An arginine stands on a strand at this site, offering a positive charge on a surface that also holds leucines, phenylalanines and a pair of neighbouring glutamates. It belongs to our target, a bacterial 3-methyl-2-oxobutanoate hydroxymethyltransferase: MKNILLTFAILFSAFVSAQANEVDVKNTINLFFDAFHKQDSVQLKAVATNTVILQTIGADKDGNTVVKTESYSDFIKNIVSIPEEVNFKEKLTSYTIKIDGDMANAWTEYEFWLNGKFSHCGVNSFQLFKDNGEWKIIYLIDTRRKKGCN

We start from this antibody Fv: VH: EVQLVESGPALVKPTQTLTLTCSFSGFSLSFAIILLSWIRQPPGKALEWLALIIILPDSDYITYSSSLKTRLTISKDTSKSQVVLTMTNMDPVDTATYYCARMGKNNPGVPEQRDLWGRGTLVTVSS VL: QPVLTQPPSASGTPGQRVTISCSGSSSNNEELKFSWYQQVPGTAPKLLIYGDERDHSGVPDRFSGSKSATSASLAISGLQSEDEADYYCAARDSSNPFTWVFGGGTKLTVL

The two are predicted to dock like this:
Amino acid sequence: MKNILLTFAILFSAFVSAQANEVDVKNTINLFFDAFHKQDSVQLKAVATNTVILQTIGADKDGNTVVKTESYSDFIKNIVSIPEEVNFKEKLTSYTIKIDGDMANAWTEYEFWLNGKFSHCGVNSFQLFKDNGEWKIIYLIDTRRKKGCN
Amino acid sequence: EVQLVESGPALVKPTQTLTLTCSFSGFSLSFAIILLSWIRQPPGKALEWLALIIILPDSDYITYSSSLKTRLTISKDTSKSQVVLTMTNMDPVDTATYYCARMGKNNPGVPEQRDLWGRGTLVTVSS
Amino acid sequence: QPVLTQPPSASGTPGQRVTISCSGSSSNNEELKFSWYQQVPGTAPKLLIYGDERDHSGVPDRFSGSKSATSASLAISGLQSEDEADYYCAARDSSNPFTWVFGGGTKLTVL
């Protein structure tokens, strides 16, 4: 009886701790998109490390699949310069999060909308690490497509 | 620093097709949401807006001036960080300086949000 | 598309205040997002005013703007000889930001 009750308490505490970590990772991703939609350069810098890597997978003009790397500072400069008359929204439609200690991965399906009209969909793949109790983005790669969207 | 540079022929004969290129430096088109317009100005005359492209990775929204839409085509080449304007059936009245411009948010005191213009390229249409 | 009307010319002497008007015409009564550009001959247009706010990085505080739903005004106080240029109002339709319209321009002469 005493060993069974102790075993259940340990498992319950681990379950609660895992849920708190997953919520914290999700919160960092949501802060990133909140900053993205608000065009907030300070918050965009704050949710990522100084060495964050951005990439995208797409086709070149000859139809070859290629990976492009973007400077995070150039990404921020572009986002903050978008005119306010343009209403852009990236809507995350799912989250799949894996955590191992101070490392996390997030697989987020998304739709991108421009002035209330559907533009494209895809997936974001995030890598994060826990820096002094806060999850920060260290890597983001995405795909983008117009077909095969839900 | 973001810069735009227009390039194309200085001289075009009547009926020929004009191809102009706007080249970007200082950022990539891969993650960009960019509103880029083409504007022209005949010598001694007013600015005339021609077309806009909203650049997205695999999805672009394009609007043309209603009076010129049958003659204009915009395309992009993300591998070269370029936007291309094609204008068919050139006529001497189309002689102008052609500009590309990135439309910005324009918050005061934030230079990177300012509307950004290329220097322009003069295209003369004559026999 | 809106039509923007400016006077074709304006003039003043050094130290005076000059005002350039811009009136818009829109078939749907939508609010226009106005801007003002200065163009020195042989150069690209330079943004002066967006809405009613001066671009603080590189535009002297003697330039000011005002606006309403369908009109805008550019004012230049303490007129100087280097202010001699062409001035364009431009508008973005708030319901259709994908359209950019320019006025006919105002040639400002400093006497």
């Amino acid at each position: 009886m005493k060993n069974i009750l102790l075993t259940f308490a340990i498992l319950f505490s681990a379950f609660v701790s895992a849920q708190a970590n997953e919520v914290d990772v999700k919160n960092t991703i949501n802060l990133f998109f909140d900053a993205f939609h608000k065009q907030d350069s300070v918050q965009l810098k704050a949710v990522a490390t100084n060495t964050v890597i951005l990439q995208t997978i797409g086709a070149d003009k000859d139809g070859n699949t290629v990976v492009k790397t973007e400077s995070y500072s150039d990404f921020i400069k572009n986002i903050v310069s978008i005119p306010e008359e343009v209403n852009f929204k990236e809507k995350l439609t799912s989250y799949t999060i894996k955590i191992d200690g101070d490392m996390a991965n997030a697989w987020t399906e998304y739709e991108f909308w421009l002035n209330g009209k559907f533009s494209h969909c895809g997936v974001n793949s995030f890598q994060l690490f826990k820096d002094n109790g806060e999850w920060k983005i260290i890597y983001l790669i995405d795909t983008r497509r117009k077909k095969g969207c839900n | 620093e973001v810069q735009l540079v227009e390039s194309g022929p200085a001289l075009v004969k009547p009926t020929q097709t004009l191809t102009l290129t706007c080249s970007f430096s200082g950022f990539s088109l891969s993650f960009a949401i960019i509103l880029l317009s083409w504007i022209r100005q005949p010598p001694g005359k007013a600015l005339e807006w021609l077309a806009l492209i909203i650049i997205l990775p695999d999805s672009d929204y394009i609007t043309y001036s209603s009076s010129l839409k049958t003659r204009l085509t915009i395309s992009k080449d993300t591998s070269k960080s370029q936007v291309v304007l094609t204008m068919t059936n050139m006529d001497p009245v189309d002689t102008a300086t052609y500009y590309c411009a990135r439309m910005g948010k324009n918050n005061p005191g934030v230079p990177e949000q300012r509307d950004l213009w290329g220097r322009g390229t003069l295209v003369t249409v004559s026999s | 598309q809106p039509v923007l009307t400016q006077p074709p010319s304006a003039s003043g002497t050094p130290g005076q205040r000059v005002t350039i008007s811009c009136s818009g015409s829109s078939s749907n009564n939508e609010e226009l997002k106005f801007s003002w550009y200065q163009q020195v001959p042989g150069t690209a247009p330079k943004l002066l005013i967006y809405g009613d706010e001066r671009d603080h990085s590189g535009v002297p505080d003697r330039f000011s703007g005002s606006k309403s739903a369908t009109s805008a005004s550019l004012a230049i106080s303490g007129l100087q000889s280097e202010d001699e240029a062409d001035y364009y109002c431009a508008a973005r339709d708030s319901s259709n930001p994908f359209t950019w319209v320019f006025g006919g321009g105002t040639k400002l002469t400093v006497l």

Every structure and binding outcome here is a computer prediction, not a measurement. HC and LC mark the antibody's heavy and light chains, each numbered sequentially; residues without either label are the target's. Each variant builds on the baseline, our best design so far.

We begin with HC p.Asn107His, at a CDR-H3 position with no steady target contact. The predicted verdict: severely detrimental. The variant cannot be placed on the target with confidence, and the old contacts don't explain why.

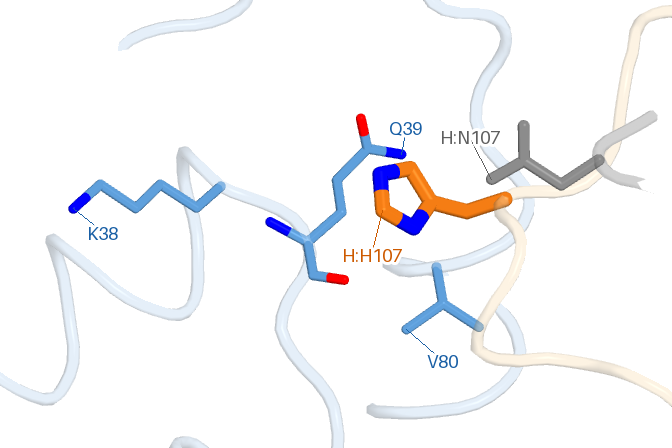
HC p.Asn107His is overlaid on the baseline pose near Gln39 and Val80, with the old side chain gray, the new one orange and target residues blue. Dashes in these pictures mark polar contacts in a single prediction; only those that persist from model to model count as bonds in the text.

In CDR-H2, HC p.Tyr61Glu replaces a tyrosine that rests on Leu114 and hydrogen-bonds to the Phe118 backbone. Our calculations indicate that this favors complex formation, so it becomes the baseline. The glutamate keeps Leu114 and loses the hydrogen bond. Its charge may suit nearby Lys117, though no salt bridge appears.

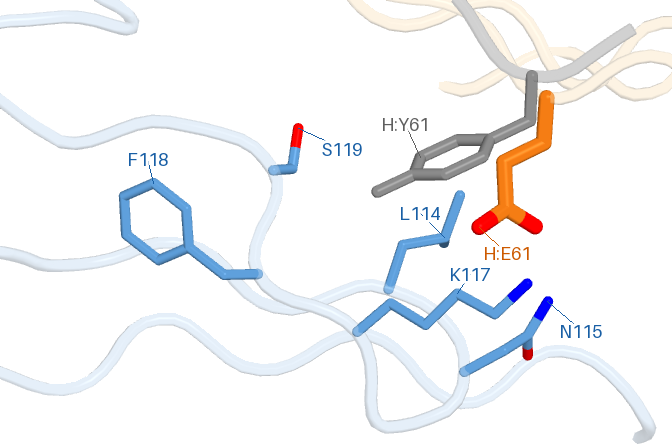
HC p.Tyr61Glu is shown with Leu114, Lys117 and Phe118.

In the same loop, HC p.Leu56His changes a leucine lying against Phe112 and Leu114. We'd expect binding on par with the baseline's, so leucine stays. Histidine keeps only Phe112, but gains elsewhere, including a salt bridge from HC Asp58 to Arg144, may compensate.

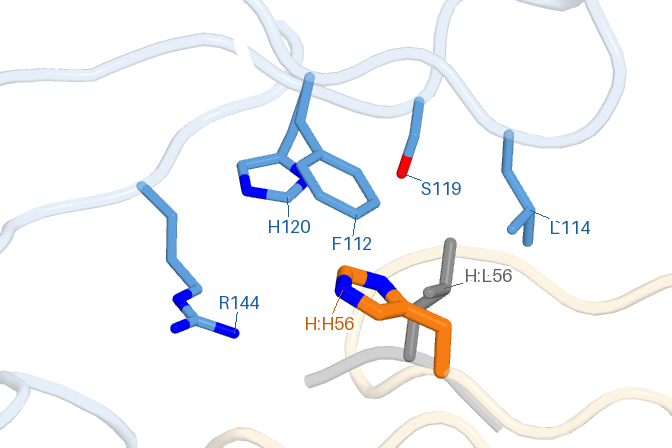
HC p.Leu56His is shown with Phe112, Leu114 and Arg144.

LC p.Arg92Trp replaces a CDR-L3 arginine that forms a salt bridge with Glu85. If we make this replacement, predicted binding is compromised. Tryptophan lies against Glu85 and Val86 but cannot pair with the charge, which probably matters more here than added surface.

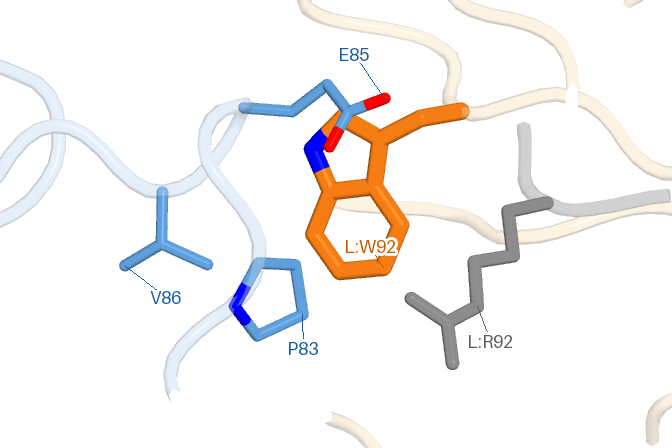
LC p.Arg92Trp appears beside Pro83, Glu85 and Val86.

Now we pair HC p.Ala32Gln in CDR-H1 with HC p.Met103Tyr in CDR-H3. The alanine grazes Asn78, and the methionine grazes Ser81 and Pro83. This binder is a weaker predicted hit than the baseline. Glutamine settles against Asn78, while tyrosine meets Pro83 and hydrogen-bonds to Glu85. Contacts shift elsewhere, with Glu84 trading LC Lys33 for HC Arg114, but nothing clearly explains the decline.

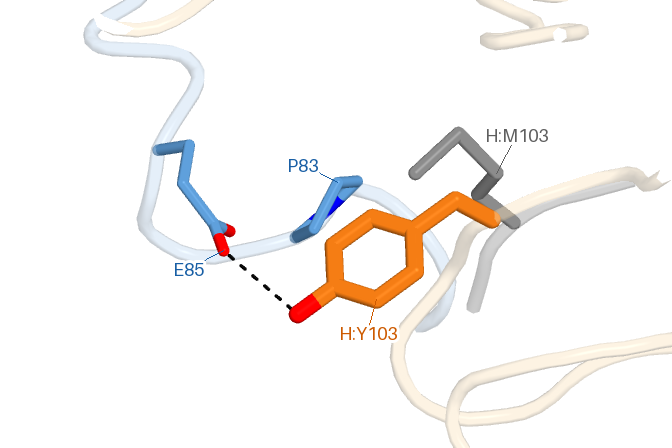
HC p.Met103Tyr appears beside Pro83 and Glu85.

HC p.Ala32Gly trims that same alanine beside Asn78. The computed verdict: inconsequential, and we keep alanine. Glycine just brushes Ile79, and the methyl group seems to contribute little.

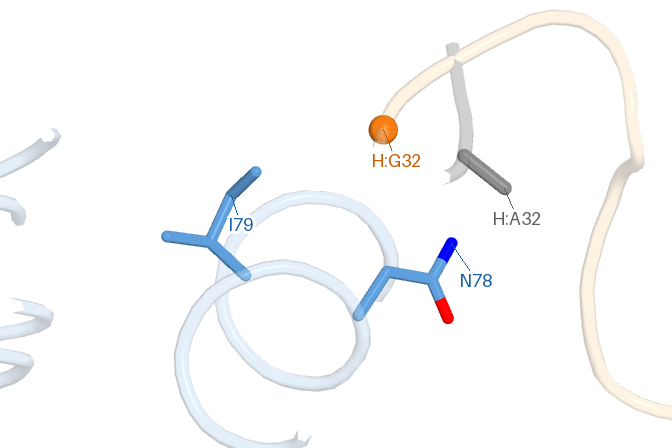
HC p.Ala32Gly is shown with Asn78 and Ile79.

HC p.Asp58Trp and HC p.Arg102Lys change a CDR-H2 aspartate resting on Arg144 and a CDR-H3 arginine skimming Ser81. Our calculations indicate that the pair disfavors complex formation. Tryptophan contacts His120 and Arg144, and lysine still skims Ser81. Removing a negative charge beside Arg144 may be the cost, although we cannot separate the replacements.

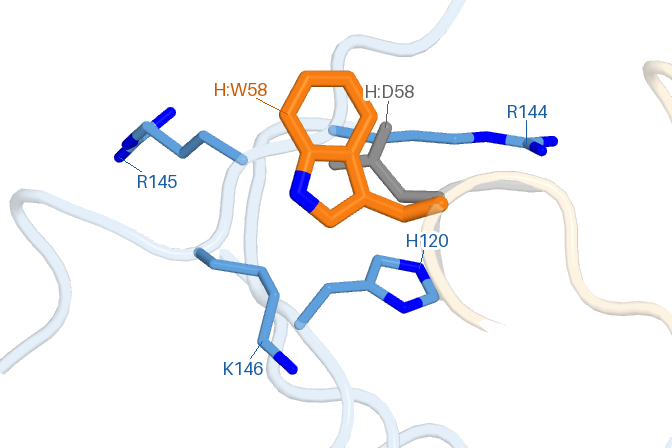
HC p.Asp58Trp is shown with His120, Arg144 and Lys146.

Take HC p.Ser30Thr with HC p.Arg102Phe. The CDR-H1 serine touches Lys68, and its backbone hydrogen-bonds to Arg144; the arginine, again, skims Ser81. We'd expect binding far weaker than the baseline's. No reliable bound arrangement emerges, so contacts cannot tell us which replacement is responsible.

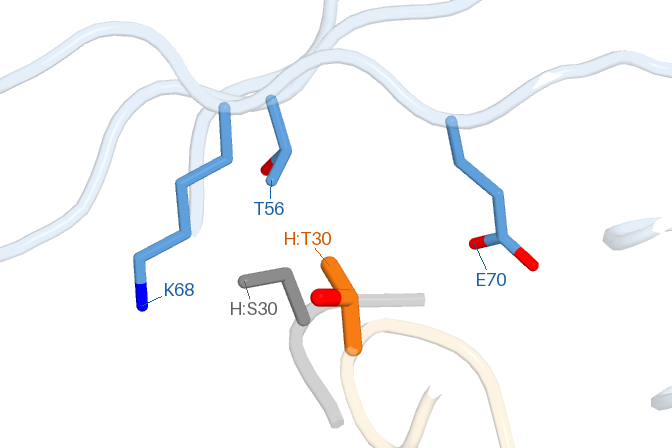
HC p.Ser30Thr appears with Thr56, Lys68 and Glu70.

HC p.Ser30Asp revisits that serine, alongside LC p.Phe98Tyr, at a CDR-L3 phenylalanine lying on Glu85. If we make both, predicted binding is badly compromised. Aspartate keeps Lys68 but loses the backbone bond to Arg144, while tyrosine leaves Glu85 and hydrogen-bonds to Asn115. Either lost contact could contribute.

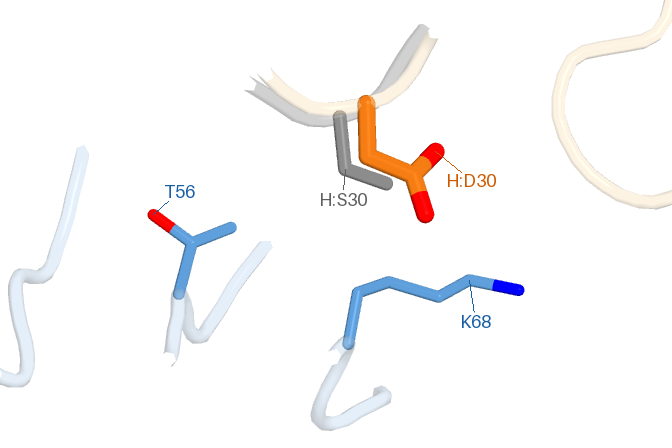
HC p.Ser30Asp appears with Thr56 and Lys68.

HC p.Phe31Ile replaces a CDR-H1 ring seated on the strand residues Leu54, Gln55, Thr56 and Glu70. This binder is a much weaker predicted hit. Isoleucine keeps most of those neighbours and reaches Phe75, but loses Gln55, and HC Ser59 loses its hydrogen bond to Ser119. Hydrophobicity alone seems insufficient; a broad, flat ring probably fits better than a branched chain.

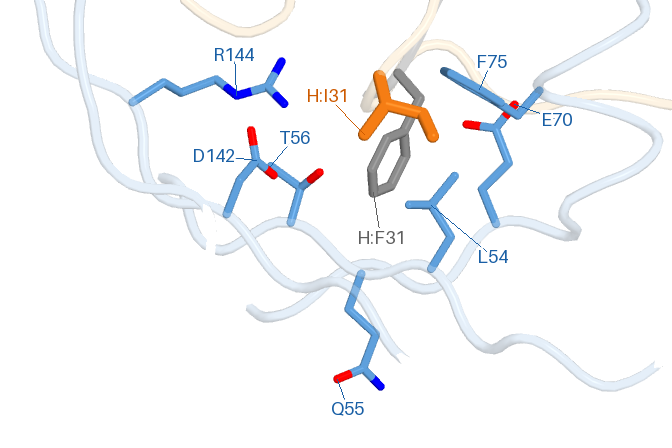
HC p.Phe31Ile sits among Leu54, Gln55, Thr56, Glu70 and Phe75.

HC p.Phe31Met with HC p.Glu61Val changes that ring and the glutamate on Leu114. The predicted verdict: strongly detrimental. We get no trustworthy pose to inspect. Losing the ring is a plausible cause, but the valine could also matter.

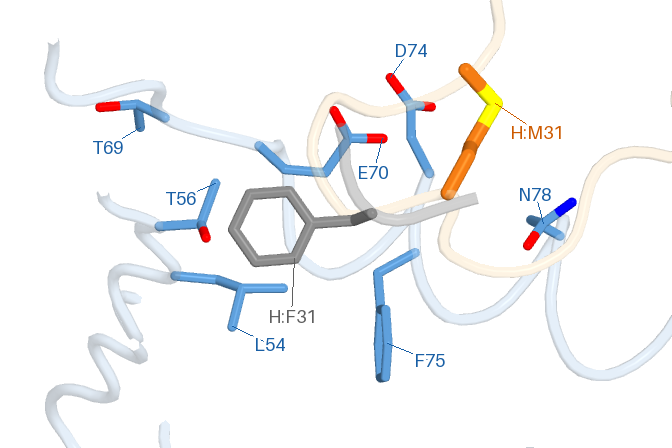
HC p.Phe31Met is overlaid on the baseline pose near Leu54, Thr56, Glu70 and Phe75.

HC p.Asp60Glu in CDR-H2 and HC p.Val110Phe in CDR-H3 alter two residues without lasting target contacts. Our calculations indicate that together they favor complex formation, and both join the baseline. The glutamate still makes no steady contact, whereas phenylalanine lies against Lys77 and Val80 on a helix. HC Phe31 also gains Phe75 and Asp142. New nonpolar packing is the likelier explanation, though neither replacement is tested alone.

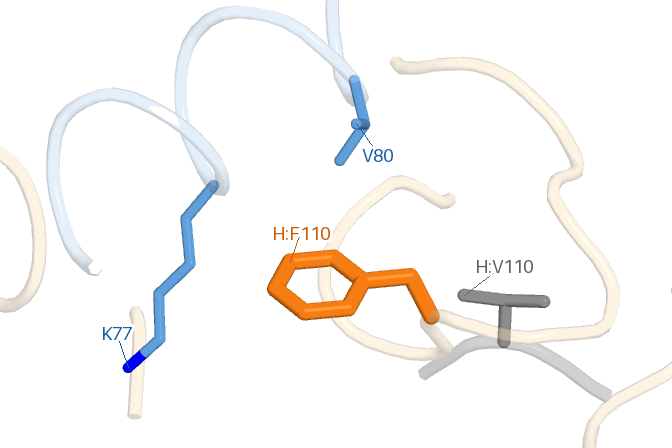
HC p.Val110Phe is shown with Lys77 and Val80.

Back in CDR-H1, we combine HC p.Ser28Asp and HC p.Phe31Tyr. The serine hydrogen-bonds to Glu70 and, through its backbone, to Asn78; the ring occupies its patch around Leu54. We'd expect much weaker binding than the baseline's. Aspartate loses both bonds, and tyrosine shifts to Lys68 and Glu70, bonding to the Thr69 backbone. Glu70 may repel the aspartate, and the ring's old seat may not accommodate a hydroxyl.

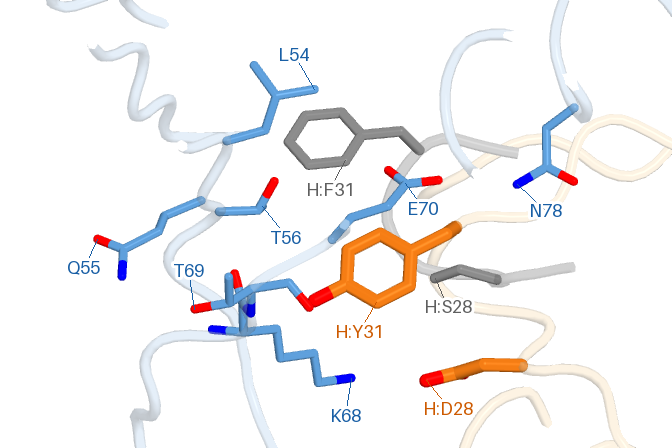
HC p.Phe31Tyr and HC p.Ser28Asp appear with Leu54, Lys68, Thr69, Glu70 and Asn78.

HC p.Phe31Tyr now comes with HC p.Ser59Val, at a CDR-H2 serine lightly touching Ser119 and Lys146. If we make this pair, modelled binding is compromised. Tyrosine retains only Phe75, and valine meets His120. Both tyrosine variants lose most of the ring's contacts, which casts suspicion on the hydroxyl without isolating it.

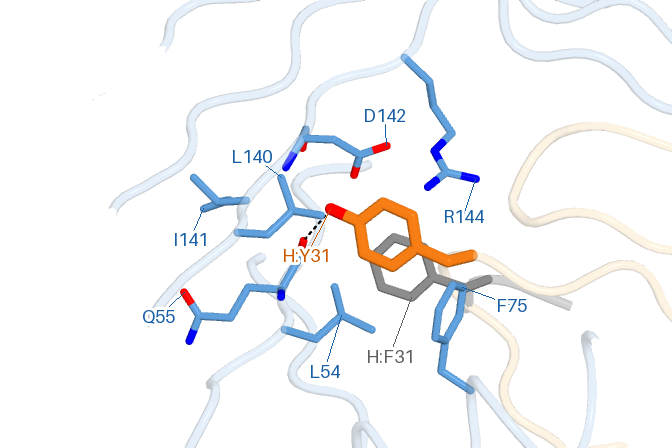
HC p.Phe31Tyr is shown with Leu54, Gln55, Phe75 and Asp142.

In CDR-H3, we try HC p.Lys105Arg with HC p.Glu112Tyr. The lysine hydrogen-bonds to Gln39 and touches Ile82 and Pro83; the glutamate forms a salt bridge with Lys77. This binder is a stronger predicted hit, and we keep both. Arginine retains the Gln39 bond, spreads across Val80, Ser81, Ile82 and Glu84, and pairs backbone to backbone with Ser81. Tyrosine rests on Lys77. The arginine's wider reach may outweigh the lost salt bridge, but the result belongs to the pair.

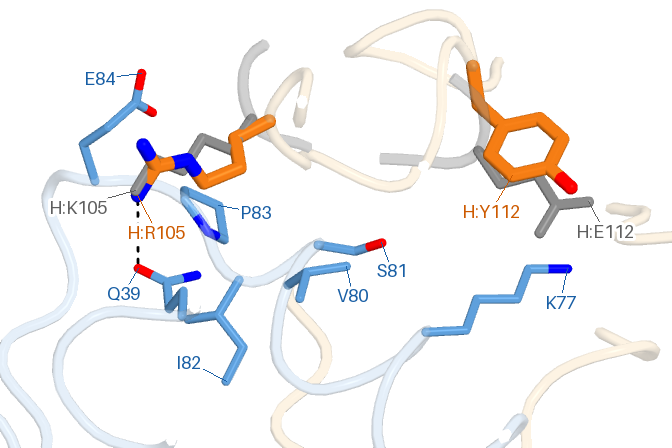
HC p.Lys105Arg and HC p.Glu112Tyr appear with Gln39, Lys77 and Val80 through Glu84.

Our best design carries HC p.Asp60Glu, p.Tyr61Glu, p.Lys105Arg, p.Val110Phe and p.Glu112Tyr, and is predicted to bind far better than the start: VH: EVQLVESGPALVKPTQTLTLTCSFSGFSLSFAIILLSWIRQPPGKALEWLALIIILPDSEEITYSSSLKTRLTISKDTSKSQVVLTMTNMDPVDTATYYCARMGRNNPGFPYQRDLWGRGTLVTVSS VL: QPVLTQPPSASGTPGQRVTISCSGSSSNNEELKFSWYQQVPGTAPKLLIYGDERDHSGVPDRFSGSKSATSASLAISGLQSEDEADYYCAARDSSNPFTWVFGGGTKLTVL

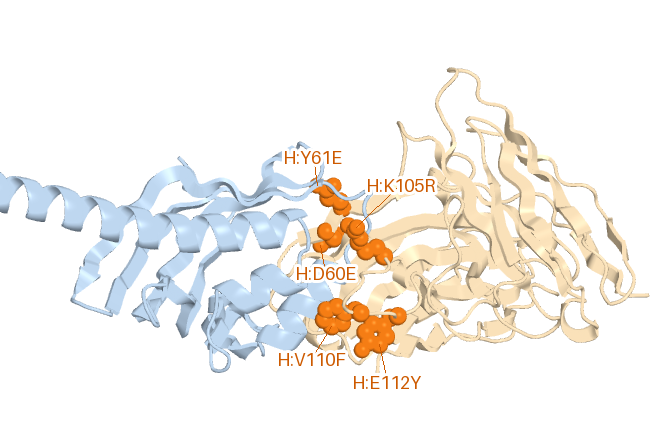
The whole final complex has the target in pale blue and the binder in pale orange, with side chains changed from the start as orange spheres.

So what does this target want? The predictions favor phenylalanine at HC 31, against Leu54, Thr56 and Phe75, with serines at HC 28 and 30 near Glu70 and Arg144. Hydrophobic HC Ile33 and HC Leu35, never varied here, cover the surface around Ile82 and Val86. The calculations also favor matched charges, with HC Asp58 facing Arg144 and LC Arg92 facing Glu85, and they prefer glutamate to tyrosine at HC 61. Along the helix, they favor arginine at HC 105 and aromatic rings at HC 110 and 112, each supported only as part of a pair.

They argue against replacing HC Phe31, putting histidine at HC 107, or trading the charged partners of Arg144 and Glu85 for tryptophan. On this surface, extra contacts alone do not ensure stronger predicted binding.